Minibinder design against an ABM domain-containing protein from Acidithiobacillus

Target sequence: MIIRADIISQGNPDQIAERWVAAVRAQAAQPGFLEAKLHGIYRLINKTSYHFLSIIEWTDAEAYARSIGDTDCYAFLDVLPADPVANTYTLINSAQHQDNRFSPDHVTVINPYRIPVAEAGKYSDMWNESARHMEKKDGFVSAQLYQAVRESEDFHFVSRAEWQSEQRFMNQFDGTDFRKIIAPFEGIFSISLSRLHTHITKDILWTPNHQS

Starting binder sequence: MKEKELFTKEELEKLIKELEKIVKKYKKAYPGVFDVDIVYDEKAVVLLVFLKEGKKRGVFIINKEMENKLEKFEKFLRKFLGKEFEKYKKKFK

Here is the predicted structure of the unmutated complex.
Amino acid sequence: MIIRADIISQGNPDQIAERWVAAVRAQAAQPGFLEAKLHGIYRLINKTSYHFLSIIEWTDAEAYARSIGDTDCYAFLDVLPADPVANTYTLINSAQHQDNRFSPDHVTVINPYRIPVAEAGKYSDMWNESARHMEKKDGFVSAQLYQAVRESEDFHFVSRAEWQSEQRFMNQFDGTDFRKIIAPFEGIFSISLSRLHTHITKDILWTPNHQS
Amino acid sequence: MKEKELFTKEELEKLIKELEKIVKKYKKAYPGVFDVDIVYDEKAVVLLVFLKEGKKRGVFIINKEMENKLEKFEKFLRKFLGKEFEKYKKKFK
């Protein structure tokens, strides 16, 4: 599985989302497309000003390559700002509550990380420990850790963590246990809170209110 | 007929390292003209080549069974760079 992730910070958000949907629906017809999610940022924890995280999943590197080489897939690349923060990733770890279904009220915590490659193992170990803590908390839904396929100065890792609500996420900071786990890396976090804007599979186009 | 062969982790690491040497060689010769993104799994190594100015893009796919992988990529890259890159390089003097 190859994941394309784009952090989209420039342009008019409504126009970007509309163009993203049109382009990704064209990609959904391609062999090896699995699914795509557009996460709409509603709260910035730091001064970073971005509108969306786009995640697009492909079966393998060859399927991803064909998606970039075809003219219809160039339409997607043309929608993004001139300087998107974009990379390709693999899923290296995940956690999921046994019976948590999606709801439009769910919050997804987005955390891209700039770290030296030499620190990647320590970060991965911290994330794995934090995931074991998250799995025990009420309202946890799922989390994924993505690692860049190739060394990159811009976001070696991206993580997503889905919670039933913002308050459920914030409850992790009750007491000291979670804070101790994340403390070595807290200064490099770039946390944003999002809601799912659009979800596309081969068969489904989903939005929280009306069809876009 | 023949099942698709998979790269080992060690084969990928060696191939990527050699591909990056080729990319570095051409980036040194044509600074700021193009970039390459490398994406791979156990089935294929993909090189995405693009001009920093303009919209030209190229895709080169390497599977384990391909003969002369490095030579074929370098030939692809030279063709991609062509006369258009010589004109482009002159613009940034």

All structures and binding effects described here were computed, and however plausible, they remain predictions rather than measurements.

The first step made the binder mutations I38K, R57V and I61R, and was predicted to impair binding severely. In the starting design, I38 lay against target R150, I61 lay against target E62, and R57 only grazed target Y74. The variant could not be placed on the target with confidence. A lysine beside R150 may have been repelled, but the three mutations could not be separated. The starting design remained the parent, the best design so far and the basis for the next step.

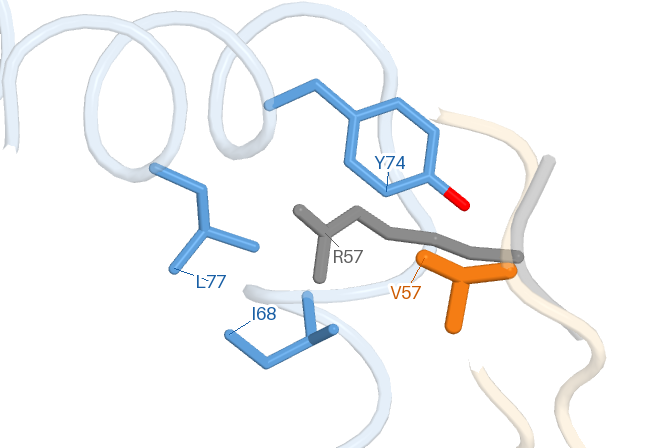
R57V laid onto the parent's pose near target I68, Y74 and L77, with the old side chain gray, the new one orange and target residues blue. Each close-up shows one of several predicted models, with close polar atoms joined by dashes; the description keeps to bonds found in a majority of the models.

The second step, E20D with L48I, was predicted to improve binding. The shorter acid at position 20, in the binder's first helix, kept the salt bridge to target R150. On the second strand, L48 had touched target I68, whereas I48 reached both I68 and Y64. Isoleucine suits a strand, and its branched shape may have fitted this hydrophobic patch better. Elsewhere, binder Y40 gained contact with R150, while binder K55 lost its salt bridge to target D78. Both mutations were carried forward.

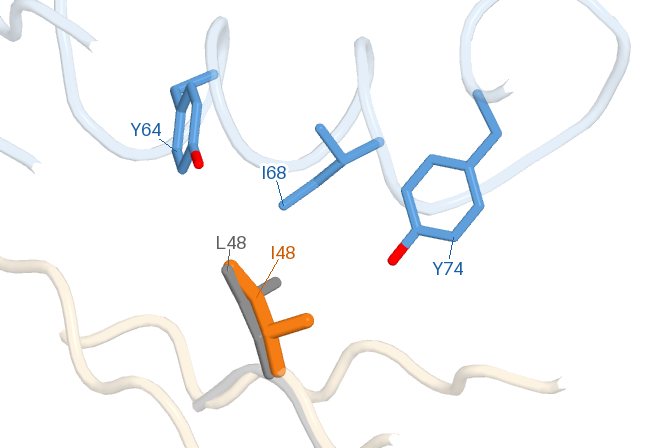
L48I with target Y64, I68 and Y74.

Next came D20K, I38E and V39L, which together were predicted to diminish binding greatly. In the parent, D20 and I38 both engaged target R150, and V39, on the first strand, nestled among target I2, Y64 and T88. No reliable complex emerged for the variant. Reversing the charge at position 20 would have set a lysine against an arginine, a plausible cause, though the other mutations also disturbed nonpolar contacts. The parent was kept.

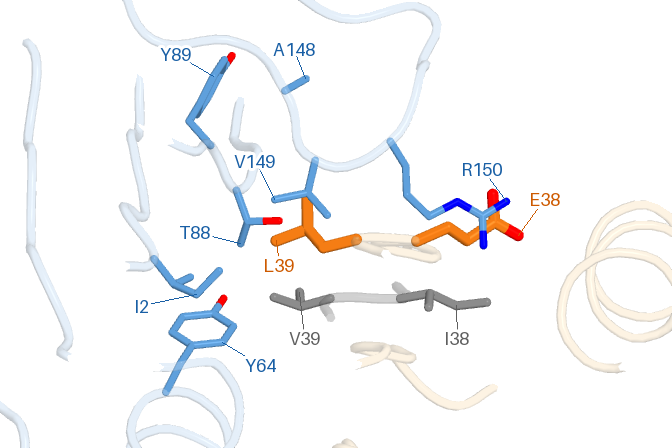
V39L and I38E laid onto the parent's pose, with target I2, Y64, T88, V149 and R150.

With D41Y and K55E, the binder was predicted to bind far more weakly. D41, on the first strand, had hydrogen-bonded to the backbone of target A61 despite lying near the like charge of target D60. The loop residue K55 had no lasting contact. The variant's placement was uncertain, but a bulky ring may have been unable to replace the compact aspartate at the helix backbone. Neither mutation was retained.

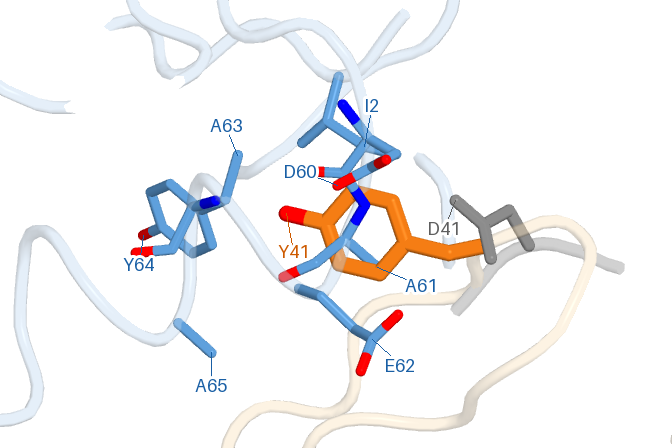
D41Y laid onto the parent's pose, with target I2, D60, A61 and E62.

The fifth step combined Y40I, A44H and I48W and was predicted to impair binding heavily. Binder Y40 had rested on target V149 and R150, A44 on target E62, and I48 on target Y64 and I68. The model gave no trustworthy arrangement for the new side chains. Removing one ring and adding two where smaller residues had fitted probably spoiled the match between the surfaces, and the variant was dropped.

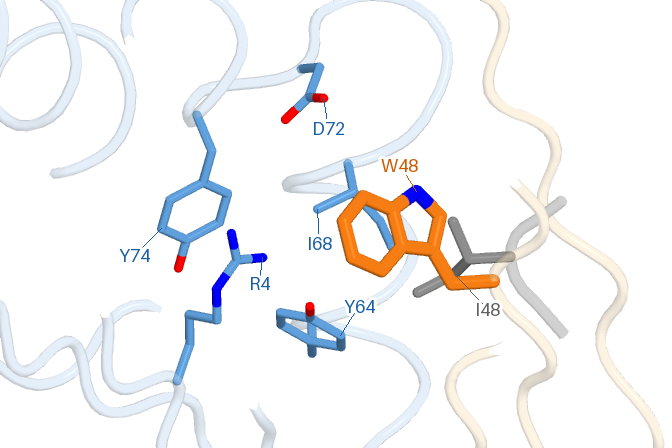
I48W with target R4, Y64, I68, D72 and Y74.

A large drop in binding was predicted for D37S, D41N and A44D. Binder D37 had made no persistent contact, D41 had bonded to the target A61 backbone, and A44 had touched target E62. Again the complex could not be modelled with confidence. Asparagine would have eased the repulsion from target D60, but aspartate at position 44 would have brought a new negative charge up to E62, which may have mattered more. The parent stood.

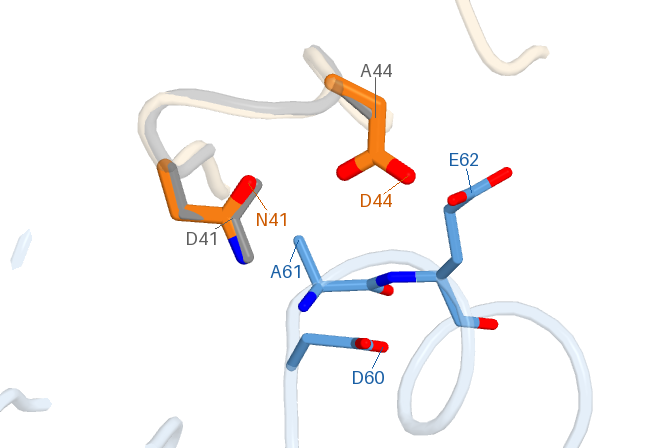
D41N and A44D laid onto the parent's pose, with target D60, A61 and E62.

The seventh step, I38L with R57M, was predicted to diminish binding sharply. By now the parent's R57, on the third strand, formed a hydrogen bond to the backbone of target I68 and a salt bridge with target D78. Methionine could make neither and merely brushed I68. L38 largely lost the contact that isoleucine had with target R150, and binder Y40 also came away from that arginine. Both ends of the interface thus appeared to loosen, and the mutations were discarded.

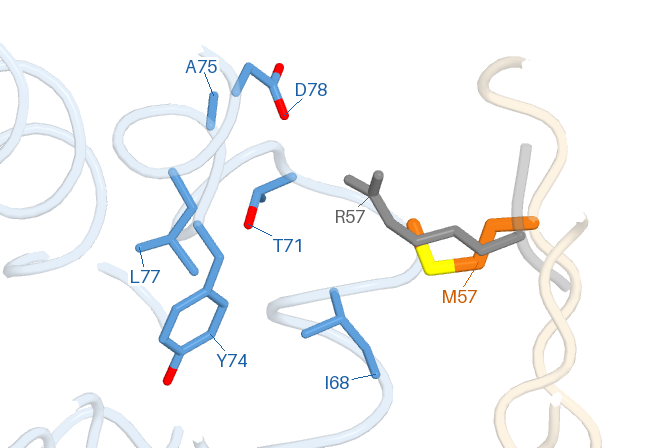
R57M with target I68, Y74, L77 and D78.

The combination of I16V, D37E and F50K was predicted to boost binding. On the first strand, E37 hydrogen-bonded to target Y64 and lay against it, where D37 had made no stable contact. The extra methylene probably supplied the necessary reach. V16, like I16, only skimmed target R150, and position 50 had no regular contact before or after. Binder R57 settled against target I68, while binder V59 drew back from target A65. E37 offered the clearest explanation, although it was not tested alone. This variant became the parent.

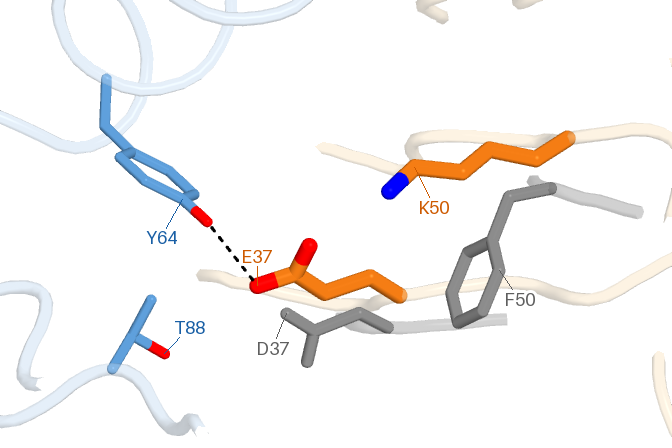
D37E and F50K with target Y64 and T88.

V59H and I61K, both on the third strand, were predicted to leave binding essentially unchanged. H59 made firmer contact with target A65 than valine had, and K61 stayed against target E62 while adding a salt bridge to it. Binder V39 and I48 gained contact with target A61 and A65 respectively, but R57 no longer lay against target I68. The additions brought no net benefit, perhaps because an exposed salt bridge does little more than repay the cost of displacing water. The parent was not replaced.

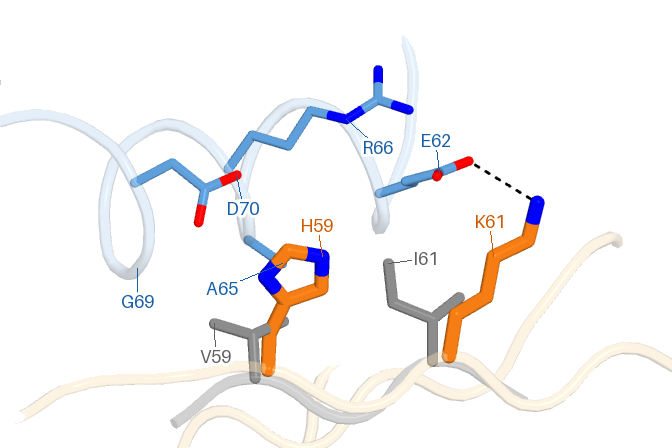
V59H and I61K with target E62, A65, R66 and G69.

In the tenth step, D20N, E37D and V39F were predicted to impair binding. The neutral N20 lost the salt bridge to target R150, and the binder shifted on the target. D37 left target Y64 for V85 and paired with R150, close to the like charge of target D83. F39 kept Y64 but exchanged target I2 and T88 for A61 and V149. Binder K50 found a salt bridge with D83, though near the positive R150, while I38 lost R150 and Y40 lost its hold on V149. The phenyl ring may have been too large for the valine's site, and the new contacts apparently did not make up for the old. The variant was set aside.

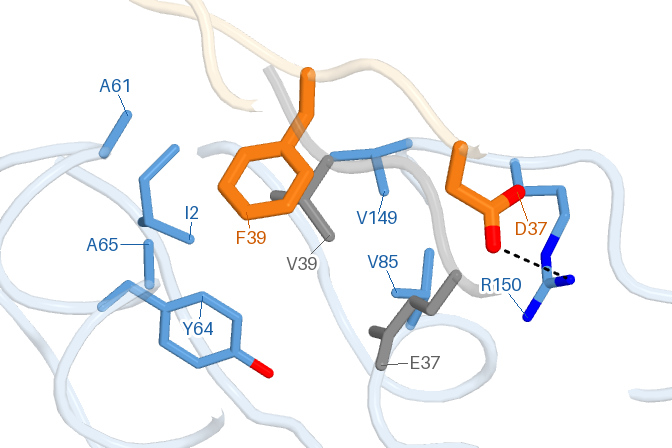
V39F and E37D with target I2, A61, Y64, V85, V149 and R150.

The pair V39W and Y40Q was predicted to make the binder bind much more weakly. V39 had occupied the site between target I2, Y64 and T88, while Y40 had covered target V149 and R150 and hydrogen-bonded to the V149 backbone. No dependable model of the complex resulted. Every enlargement of V39 had now appeared in a poorer variant, suggesting limited room, though always alongside other mutations. The parent was retained.

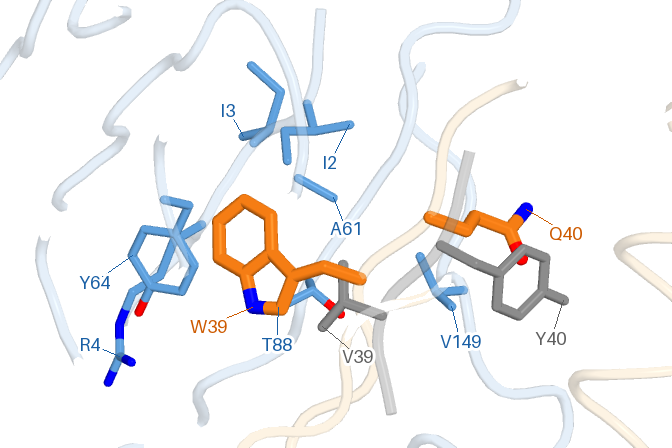
V39W and Y40Q with target I2, R4, Y64, T88 and V149.

The twelfth step introduced V16W and I48V and was predicted to diminish binding substantially. W16 pressed against target R150, which valine had scarcely reached, while the smaller V48 kept target I68 but lost Y64. Binder K55 gained contact with target D78, but Y40 lost its hydrogen bond to the target V149 backbone and R57 eased away from I68. The tryptophan may have crowded the region around R150 while the valine underfilled its patch. Neither was kept.

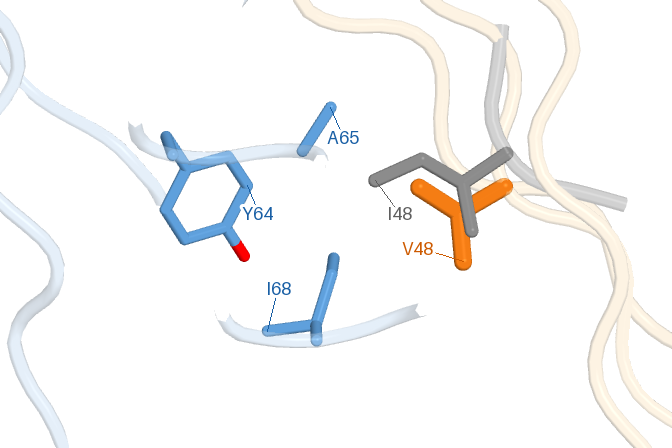
I48V with target Y64, A65 and I68.

With V33A and V46A, the binder was predicted to bind more tightly. Position 33, in a loop, had no consistent target contact in either form. On the second strand, V46 had sat against target A61 and A65, which A46 touched only lightly. Its neighbors made up the difference: binder V39 gained A61, and I48 and V59 both gained A65. Trimming position 46 may have let the sheet sit closer to the target helix, although an indirect effect of V33A could not be excluded. Both mutations entered the new parent.

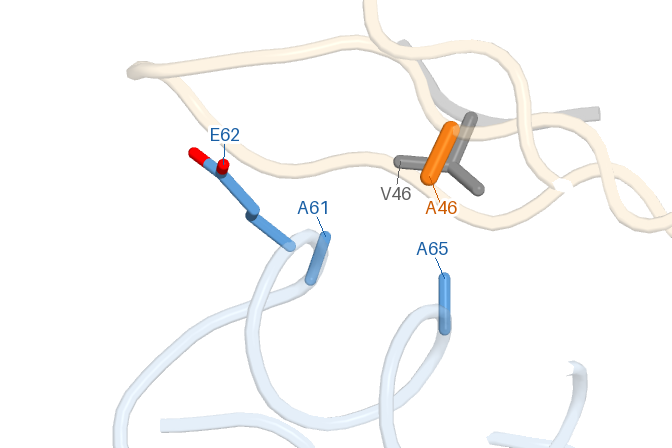
V46A with target A61, E62 and A65.

Y40G, R57Q and I61V were together predicted to impair binding. Glycine gave up the tyrosine's hydrogen bond and its broad contact with target V149 and R150. Q57 preserved the bond to the target I68 backbone, but lost the arginine's salt bridge with target D78 and its contacts with G69 and L77. V61 still touched target E62. Binder V36 gained a backbone hydrogen bond to R150, while V59 lost G69. The losses at positions 40 and 57 were the likeliest cause, and the parent stayed.

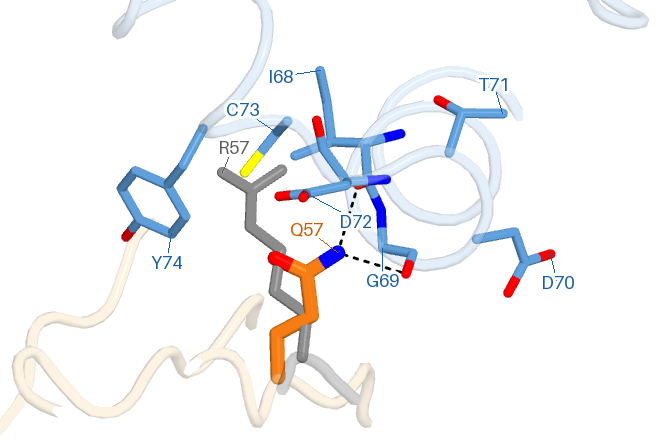
R57Q with target I68, G69, T71 and Y74.

For D20Y and I48K, the prediction was much weaker binding. Y20 hydrogen-bonded to target R150 and lay against it, but the salt bridge was gone, as were the contacts of binder I38 and Y40 with that arginine. K48 kept target A65 but lost I68, and binder V59 lost target G69. A charged side chain was probably a poor match for this nonpolar helix face, and the ring at position 20 may have displaced R150's other partners. The mutations were not adopted.

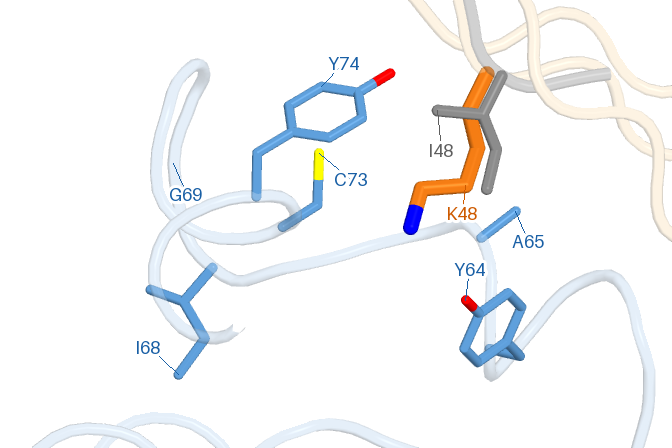
I48K with target Y64, A65, I68 and G69.

The sixteenth step, D41A with K50E, was predicted to impair binding markedly. A41 removed the like-charge pairing with target D60, but also lost the hydrogen bond to the target A61 backbone and made only glancing contact there. Binder A46 moved onto A61, while K43 lost its salt bridge with D60. K50 had faintly touched target D78, and E50, which had no sustained contact, may have been repelled by it. The bond made by D41 was possibly worth more than the repulsion cost. The parent was unchanged.

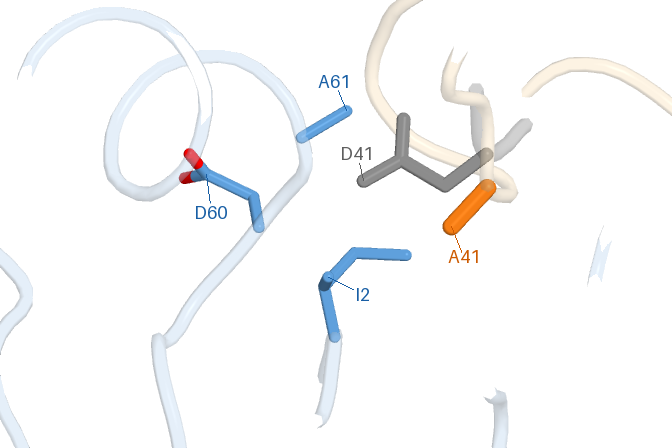
D41A with target I2, D60 and A61.

The best design was therefore the one from the thirteenth step, carrying I16V, E20D, V33A, D37E, V46A, L48I and F50K. It had a confidently modelled interface and was predicted to bind far more tightly than the starting design.

Final binder sequence: MKEKELFTKEELEKLVKELDKIVKKYKKAYPGAFDVEIVYDEKAVALIVKLKEGKKRGVFIINKEMENKLEKFEKFLRKFLGKEFEKYKKKFK

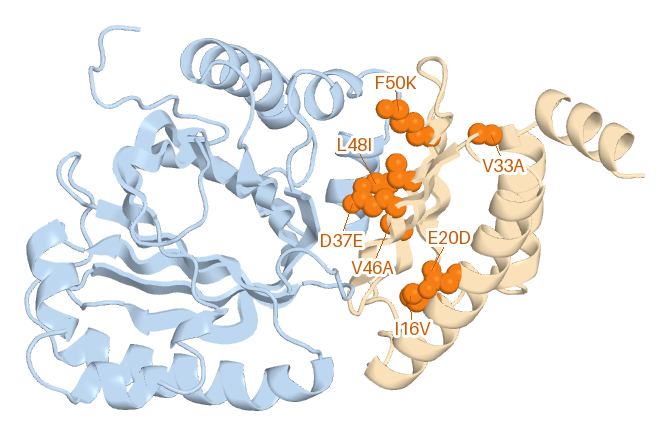
The whole final complex, with the target pale blue, the binder pale orange and side chains that differ from the start shown as orange spheres.

For this target, the predictions favored a binder sheet with compact hydrophobic side chains against the helix face of A61, Y64, A65 and I68. That meant valine at binder position 39, reaching target I2 and T88 as well, isoleucine at 48, valine at 59 and a small alanine at 46. Target V149 and R150 were best served by an acid at binder position 20, isoleucine at 38 and tyrosine at 40. Polar anchors completed the interface: binder E37 to target Y64, D41 to the A61 backbone, K43 to D60, and R57 to the I68 backbone and D78. Histidine at 59 with lysine at 61 was tolerated without gain.

The predictions disfavored variants with larger residues at binder position 39, a bulky, shorter or charged replacement for I48, loss of the acid at 20, or any tested substitution of I38, Y40, D41 or R57. Because every step changed several residues at once, these preferences were inferred from combinations, and none was established for a single mutation.